# Nanobody substitutions at the interface with an archaeal Toprim domain-containing protein

Target, a Toprim domain-containing protein from Archaea: MIEMRGKGSQKEARLERLKEEIIEYIAGVPDCSAADIVHYLSNERRMRNHGLTTRKVGLFIPRYLSDIIGFKLDNTTGKRLYRVAA

Starting nanobody (both chains numbered sequentially): DVQLVESGGGLVQAGGSLRLSCAASGFIFKYQAMYWGRQAPGKGREWVSGITFSGSRTAYASSVKGRFTISRDNAKNTLYLQMNNLKPEDTALYYCVKRVRPGGSLDEIDEELAYWGQGTQVTVSS

The two are predicted to dock like this:
């Protein structure tokens, strides 16, 4: 457990909570888009992080969650559809 | 198909201990928060405890705090409840619980928006 024992760590705790929220959503709603994730976080979770956009989600997932979350491209729109990696 | 199968209940004297298990399947257990609930005779279902998918945070009803410990083994798709210092008022059917949709607080379950197992009976005699 290398994190968040409260010391200078509100930012770290928010980051870990954001990771967990994104993972839990994608695992429960496979093949969702970044827009779906932003909508969920903004509306259902009341913002663990109101500053997220679809672009930020698209950068966040490969930076922090690439071993857990993969995607396929939607044949019609070309947008990423996220799912738990095999 | 979500399946939640509880075990480990039984008859125990006050002050005793039991460990409940829940075998889970039909969903990605290691990435879903999990909960225990219970229903005492003649009463409604109530939330007992919750745990994040990583185990990083847990929550307990005030009536069990300090006596019960929720835990999980994600490699085995199993949820646990260690119950110590049992009291007659802990007598209930205990349920493993998963929310239908991701999200929500650890410290509550909307009964109608969750999957509940069949339950395992815990009976505490005085």
């Amino acid at each position: 457990m290398i994190e968040m024992r409260g010391k200078g760590s509100q930012k770290e705790a928010r980051l870990e909570r954001l990771k967990e929220e994104i993972i839990e959503y994608i695992a429960g709603v496979p093949d969702c888009s970044a827009a779906d994730i932003v909508h969920y976080l903004s509306n259902e979770r009341r913002m663990r992080n109101h500053g997220l956009t679809t672009r930020k989600v698209g950068l966040f997932i490969p930076r922090y969650l690439s071993d857990i979350i993969g995607f396929k491209l939607d044949n019609t729109t070309g947008k990423r559809l996220y799912r738990v990696a095999a | 198909d979500v399946q939640l199968v509880e075990s480990g209940g039984g008859l125990v004297q006050a002050g005793g201990s039991l460990r409940l298990s829940c075998a889970a399947s039909g969903f990605i257990f290691k990435y879903q928060a999990m909960y225990w609930g219970r229903q005492a005779p003649g009463k409604g279902r109530e939330w007992v405890s919750g745990i994040t998918f990583s185990g990083s945070r847990t929550a307990y009803a005030s009536s069990v705090k300090g006596r019960f410990t929720i835990s999980r083994d994600n490699a085995k798709n199993t949820l646990y409840l260690q119950m110590n210092n049992l009291k007659p008022e802990d007598t209930a059917l205990y349920y493993c619980v998963k929310r239908v949709r991701p999200g929500g607080s650890l410290d509550e379950i909307d009964e109608e928006l969750a999957y509940w197992g069949q339950g395992t009976q815990v009976t505490v005699s005085s």

All structures and changes in binding described here were computed, and none was measured.

## CDR3 and its neighbouring loops

The first variant changed P to W at position 102 and G to I at 103, in CDR3. The proline had rested against target E24, Y25, G28 and V29, and the glycine backbone had hydrogen-bonded to target Y40. The pair seemed strongly unfavorable to predicted binding. No reliable complex emerged, perhaps because two bulky side chains crowded a close-fitting turn.

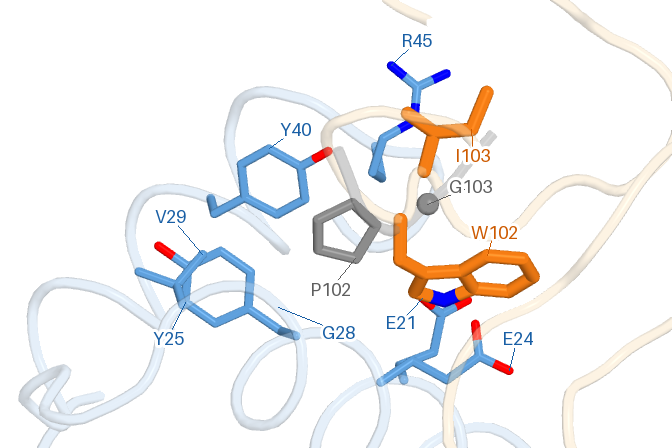
P to W at 102 and G to I at 103 near target Y25, V29 and Y40, with old side chains gray, new ones orange and target residues blue. Each close-up shows one of several predicted models, with close polar atoms joined by dashes; the description keeps to bonds found in a majority of the models.

Next came G to L at position 104, where the backbone had hydrogen-bonded to target R45. The computed verdict was greatly improved binding, and this variant became the running best. Leucine lay against target E21, Y40, L41 and E44, with a backbone hydrogen bond to E44. Burying nonpolar surface that glycine could not reach probably outweighed the loss of a salt bridge between binder R101 and target E44.

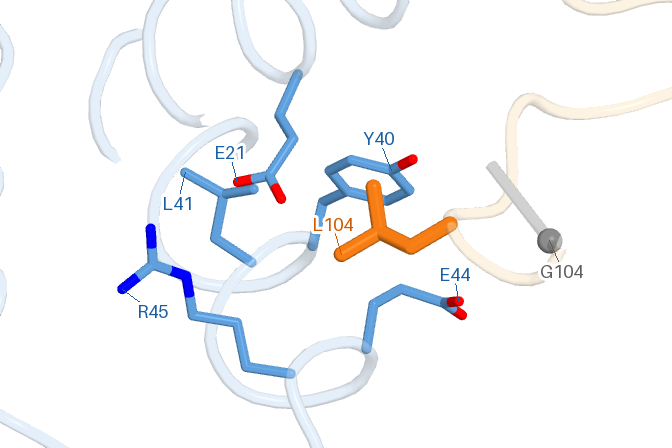
G to L at 104 with target E21, Y40, L41, E44 and R45.

F to H at position 53, in CDR2, was combined with P to W at 102. The phenylalanine had contacted target E20, I23 and E24, while the proline now also reached target Y40. Predicted binding worsened sharply, and no dependable pose was found. Tryptophan was again a suspect, although the more polar histidine could also have contributed.

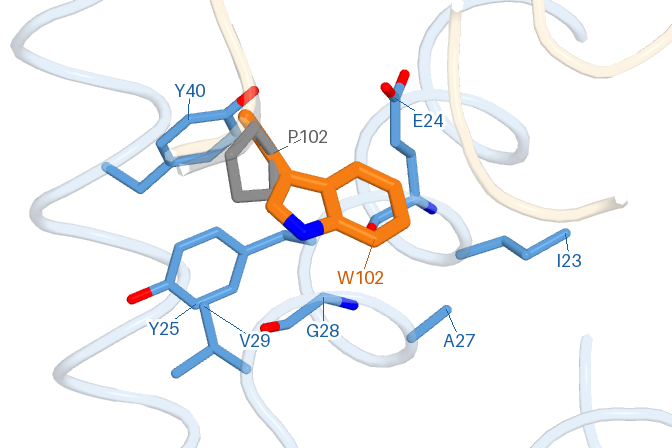
P to W at 102, overlaid on the earlier pose, with target E24, Y25, G28 and V29.

Q to L at position 32, in CDR1, accompanied G to R at 103. The glutamine had hydrogen-bonded to the backbone of target E24, and the glycine backbone to target Y40. Together they strengthened modelled binding, and both were carried forward. L32 lay against target E24 and A27, while R103 contacted target E44 and formed a salt bridge with it. Binder R101 gained contact with target V29, and binder Y31 lost target A27. Either added nonpolar contact or charge pairing could explain the gain.

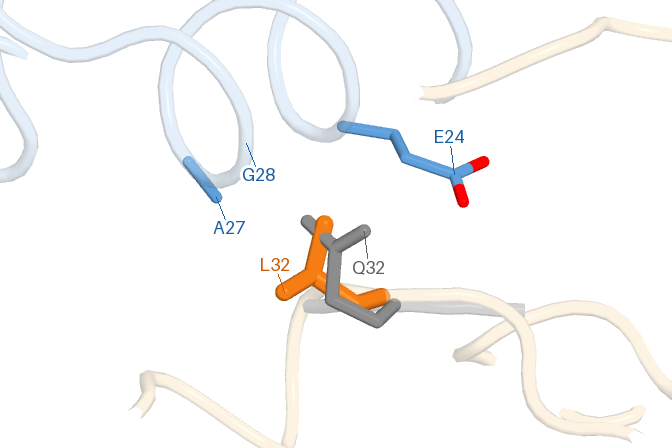
Q to L at 32 with target E24, A27 and G28.

## CDR1 and CDR2 along the helix bearing target E20 and E24

One variant introduced Y to I at position 31, L to I at 32 and F to P at 53. The tyrosine had touched target I23, I68 and V84, the leucine E24 and A27, and the phenylalanine E20, I23 and E24. The combination appeared highly unfavorable to predicted binding and could not be placed with confidence. Removing two aromatic rings may have left target I23 poorly covered.

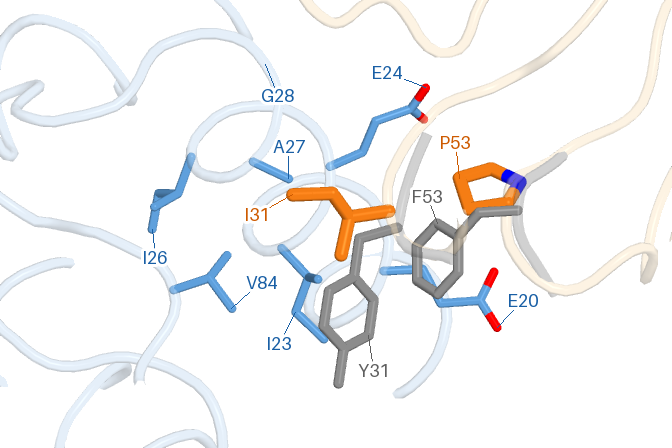
Y to I at 31 and F to P at 53, overlaid on the earlier pose, with target E20, I23, E24 and V84.

A to N at position 33 came with G to S at 55 and E to K at 112. Only the alanine had made a steady contact, a backbone hydrogen bond to target E24. The verdict was improved predicted binding, and all three entered the running best. N33 kept the bond and also nestled against E24, whereas S55 and K112 made no lasting target contact. Binder P102 regained contact with target V29, and binder R57 sat near the like-charged target R17. Closer packing at E24 may have helped, but no substitution was isolated.

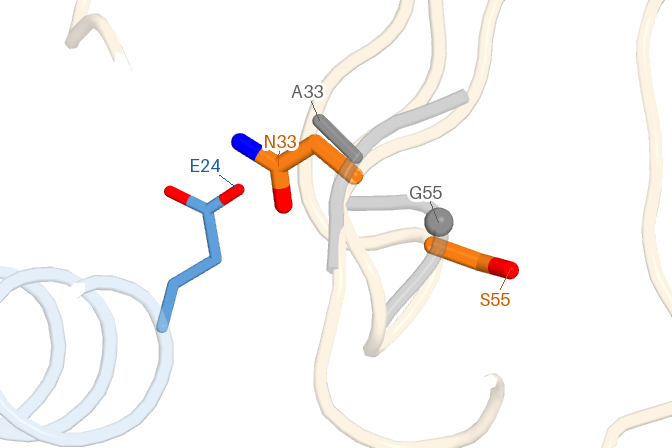
A to N at 33 and G to S at 55, with target E24.

Y to I at position 31 returned with S to V at 54. The tyrosine had covered target I23, I68 and V84, and the serine had hydrogen-bonded to target E20. Computed binding deteriorated greatly, with no trustworthy pose. Valine has no hydroxyl to offer a carboxylate, so two anchors may have weakened at once.

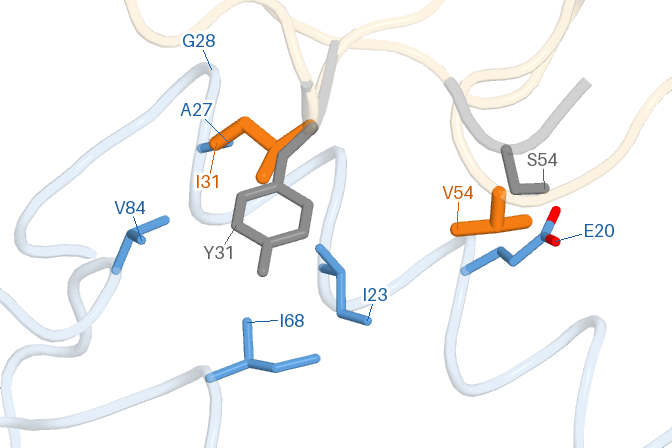
Y to I at 31 and S to V at 54, overlaid on the earlier pose, with target E20, I23, I68 and V84.

The next variant carried T to R at position 52, F to H at 53 and R to N at 103. The threonine had no steady target contact, the phenylalanine had lain over target E20, I23 and E24, and the arginine had paired with target E44. These changes markedly weakened predicted binding and left the placement uncertain. Neutral asparagine cannot form a salt bridge, and the CDR2 changes may have disturbed packing.

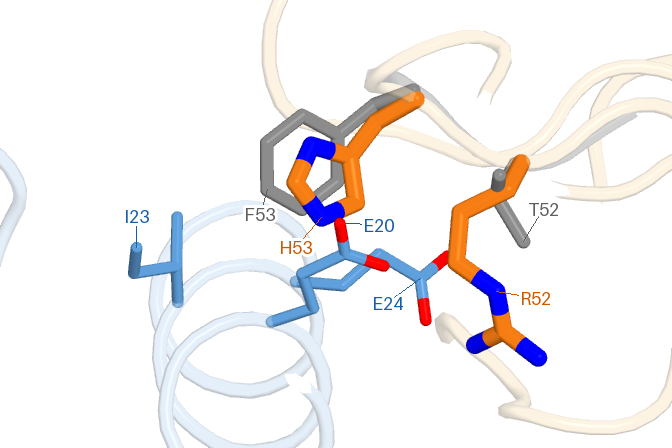
T to R at 52 and F to H at 53, overlaid on the earlier pose, with target E20, I23 and E24.

## The central contacts and the nonpolar patches beside them

L to Y at position 32 was combined with R to K at 101 and L to I at 104. L32 had touched target E24 and A27, and R101 had hydrogen-bonded to target Y25 and contacted V29. L104 had met target E21, Y40, L41 and E44, with backbone hydrogen bonds to Y40 and E44. The set seemed very unfavorable to modelled binding, yielding no credible complex. Two substitutions were conservative, so exact shape may matter there, though the larger tyrosine alone could have been responsible.

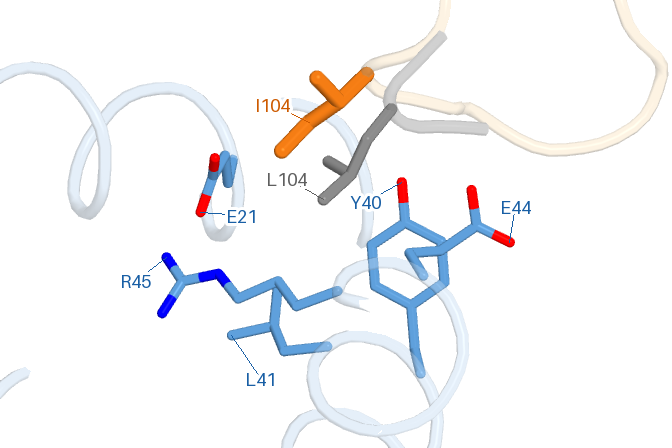
L to I at 104, overlaid on the earlier pose, with target E21, Y40, L41 and E44.

Another variant made N to T at position 33, R to Y at 101 and P to V at 102. The old residues had engaged target E24, target Y25 and V29, and the target surface around G28, respectively. The computed verdict was much reduced binding. The pose shifted: T33 and Y101 hydrogen-bonded to target E24, but V102 only grazed target Y25 and V29. Binder R103 lost its salt bridge to target E44, and binder L104 lost target E21. The new hydrogen bonds apparently did not compensate.

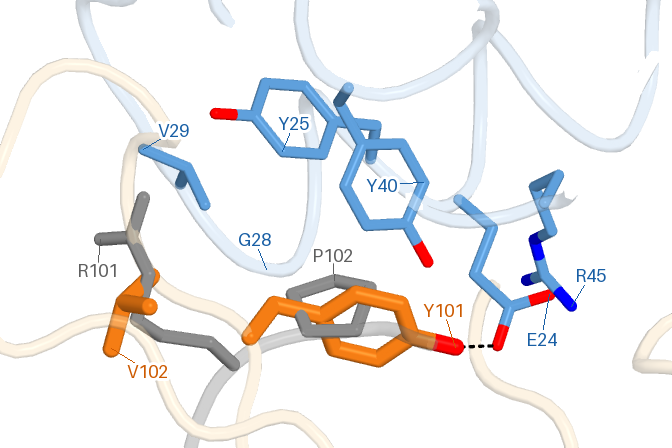
R to Y at 101 and P to V at 102 with target E24, Y25, V29 and Y40.

N to R at position 33 was paired with P to M at 102, replacing two residues that had both touched target E24. Predicted binding fell steeply, and no pose was well supported. Long, flexible side chains may have fitted poorly where compact ones had sat.

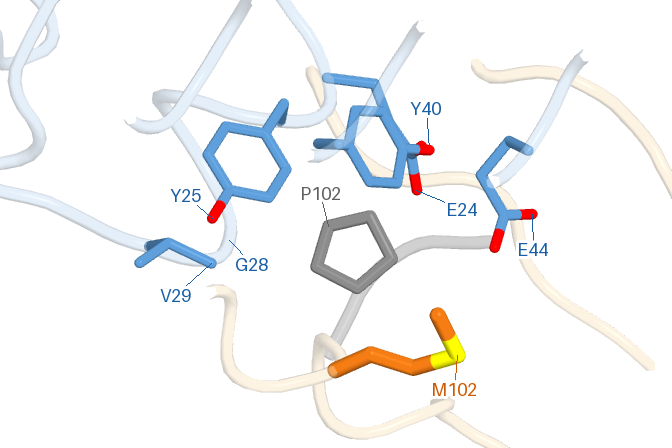
P to M at 102, overlaid on the earlier pose, with target E24, Y25, G28 and V29.

Y to D at position 31 and P to G at 102 replaced the contacts with target I23, I68 and V84 and with the surface around target G28. They greatly weakened computed binding, leaving no reliable pose. Aspartate probably suited the nonpolar patch badly, and glycine offered neither proline's surface nor its rigidity.

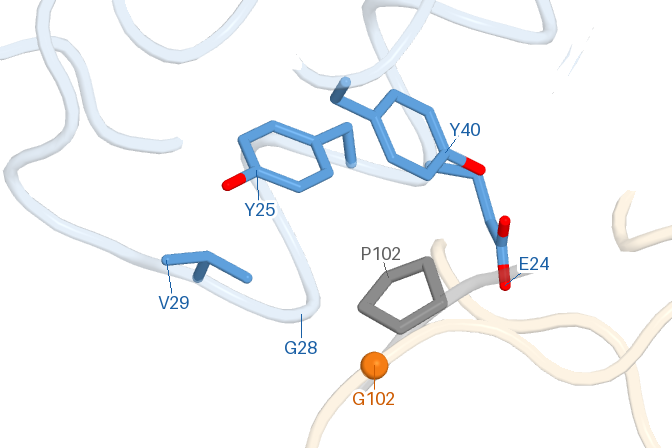
P to G at 102, overlaid on the earlier pose, with target E24, Y25, G28 and V29.

Y to R at position 31 came with S to N at 56, whose hydroxyl had hydrogen-bonded to target E20. The pair appeared strongly unfavorable to predicted binding, and the complex was not confidently modelled. A positive charge may have been no more welcome than a negative one where tyrosine had covered target I23, I68 and V84, although the change at 56 confounded the comparison.

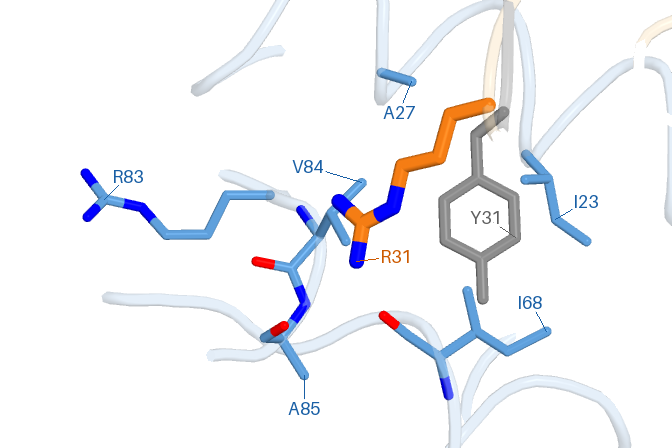
Y to R at 31, overlaid on the earlier pose, with target I23, A27, I68 and V84.

N to R at position 33 was then joined by R to M at 101 and P to D at 102, altering the contacts with target E24, Y25, G28, V29 and Y40. The verdict was sharply reduced predicted binding. In a shifted pose, R33 formed salt bridges with target E21 and E24 but approached the like-charged target R46. M101 contacted target Y25, V29 and Y40, while D102 scarcely reached the target. Binder R103 again lost target E44, and binder L104 lost target E21. The new salt bridges seemingly could not replace the original CDR3 fit.

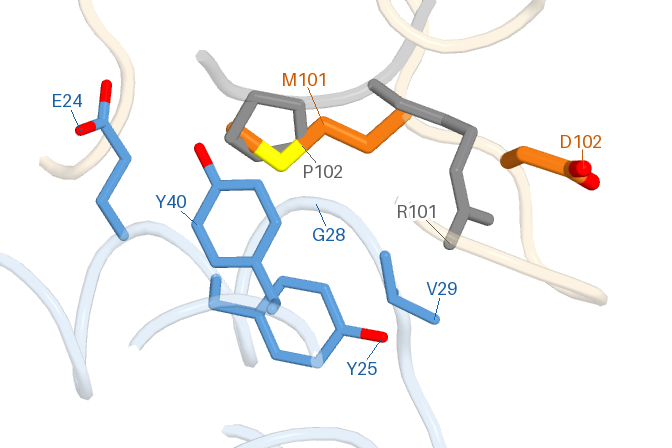
R to M at 101 and P to D at 102, with the old binder overlaid on the new pose, near target Y25, V29 and Y40.

## CDR2 and its flanking contacts

F to M at position 53 was made alone, where the ring had lain over target E20, I23 and E24. Modelled binding worsened. Methionine reached the same residues, while binder N33 gained a hydrogen bond to target E24 and binder P102 lost target V29. The contacts did not clearly explain the decline, but a flat, rigid ring may cover this helix better than a flexible chain.

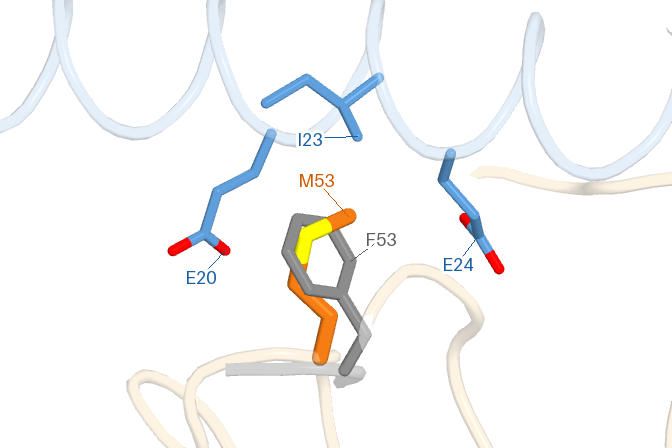
F to M at 53 with target E20, I23 and E24.

Y to M at position 31 accompanied R to I at 57. The tyrosine had covered target I23, I68 and V84, and the arginine had sat near target R17. The pair substantially weakened predicted binding and gave no dependable pose. Any relief from charge repulsion was insufficient, and nonpolar character alone may not have been enough at 31.

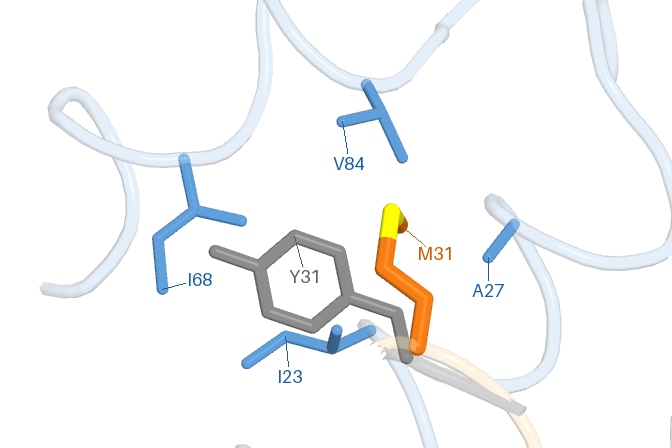
Y to M at 31, overlaid on the earlier pose, with target I23, A27, I68 and V84.

T to H at position 52, which had no steady target contact, was combined with P to V at 102, which had touched target E24, Y25, G28, V29 and Y40. The result seemed highly unfavorable to computed binding, with no convincing placement. Loss of the proline was a plausible cause, though histidine might also have disturbed CDR2.

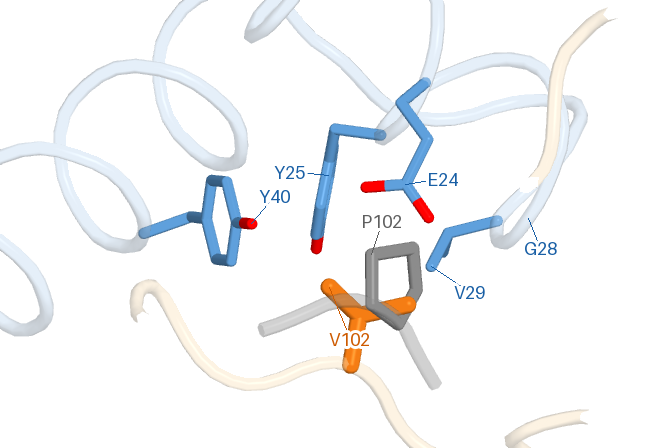
P to V at 102, overlaid on the earlier pose, with target E24, Y25, G28 and V29.

## The interface as a whole

The best design carried L32, N33, S55, R103, L104 and K112. It had a confidently modelled interface and far better predicted binding than the starting nanobody.

Final sequence: DVQLVESGGGLVQAGGSLRLSCAASGFIFKYLNMYWGRQAPGKGREWVSGITFSSSRTAYASSVKGRFTISRDNAKNTLYLQMNNLKPEDTALYYCVKRVRPRLSLDEIDEKLAYWGQGTQVTVSS

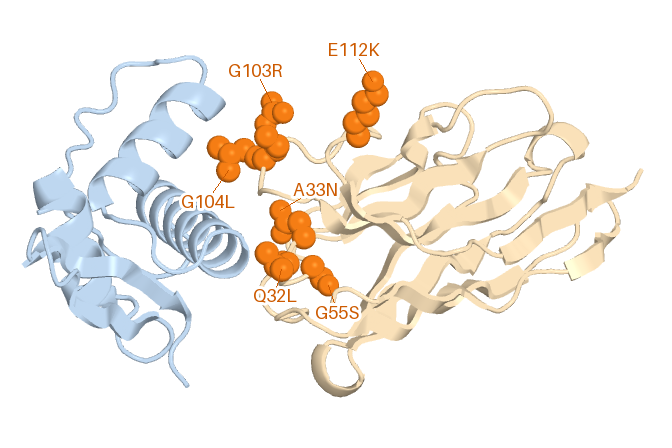
The final complex, with the target pale blue, the binder pale orange and side chains that differ from the start as orange spheres.

The predictions favored leucine at binder position 104, against target Y40 and L41, the only gain traced to a single substitution. They also favored phenylalanine over methionine at 53, across target E20, I23 and E24. Tyrosine at 31, on target I23, I68 and V84, and proline at 102, beside target G28, appeared important: every variant replacing either fared far worse, although each carried other changes.

Around these anchors, the favored design placed a leucine at 32 against target A27, a compact asparagine at 33 against target E24, and serine hydroxyls at 54 and 56 toward target E20. Arginines at 101 and 103 engaged target Y25 and E44, respectively. The predictions argued against giving up the aromatic rings or the proline, placing charge on the nonpolar patch at 31, and adding polar contacts at the expense of the CDR3 fit.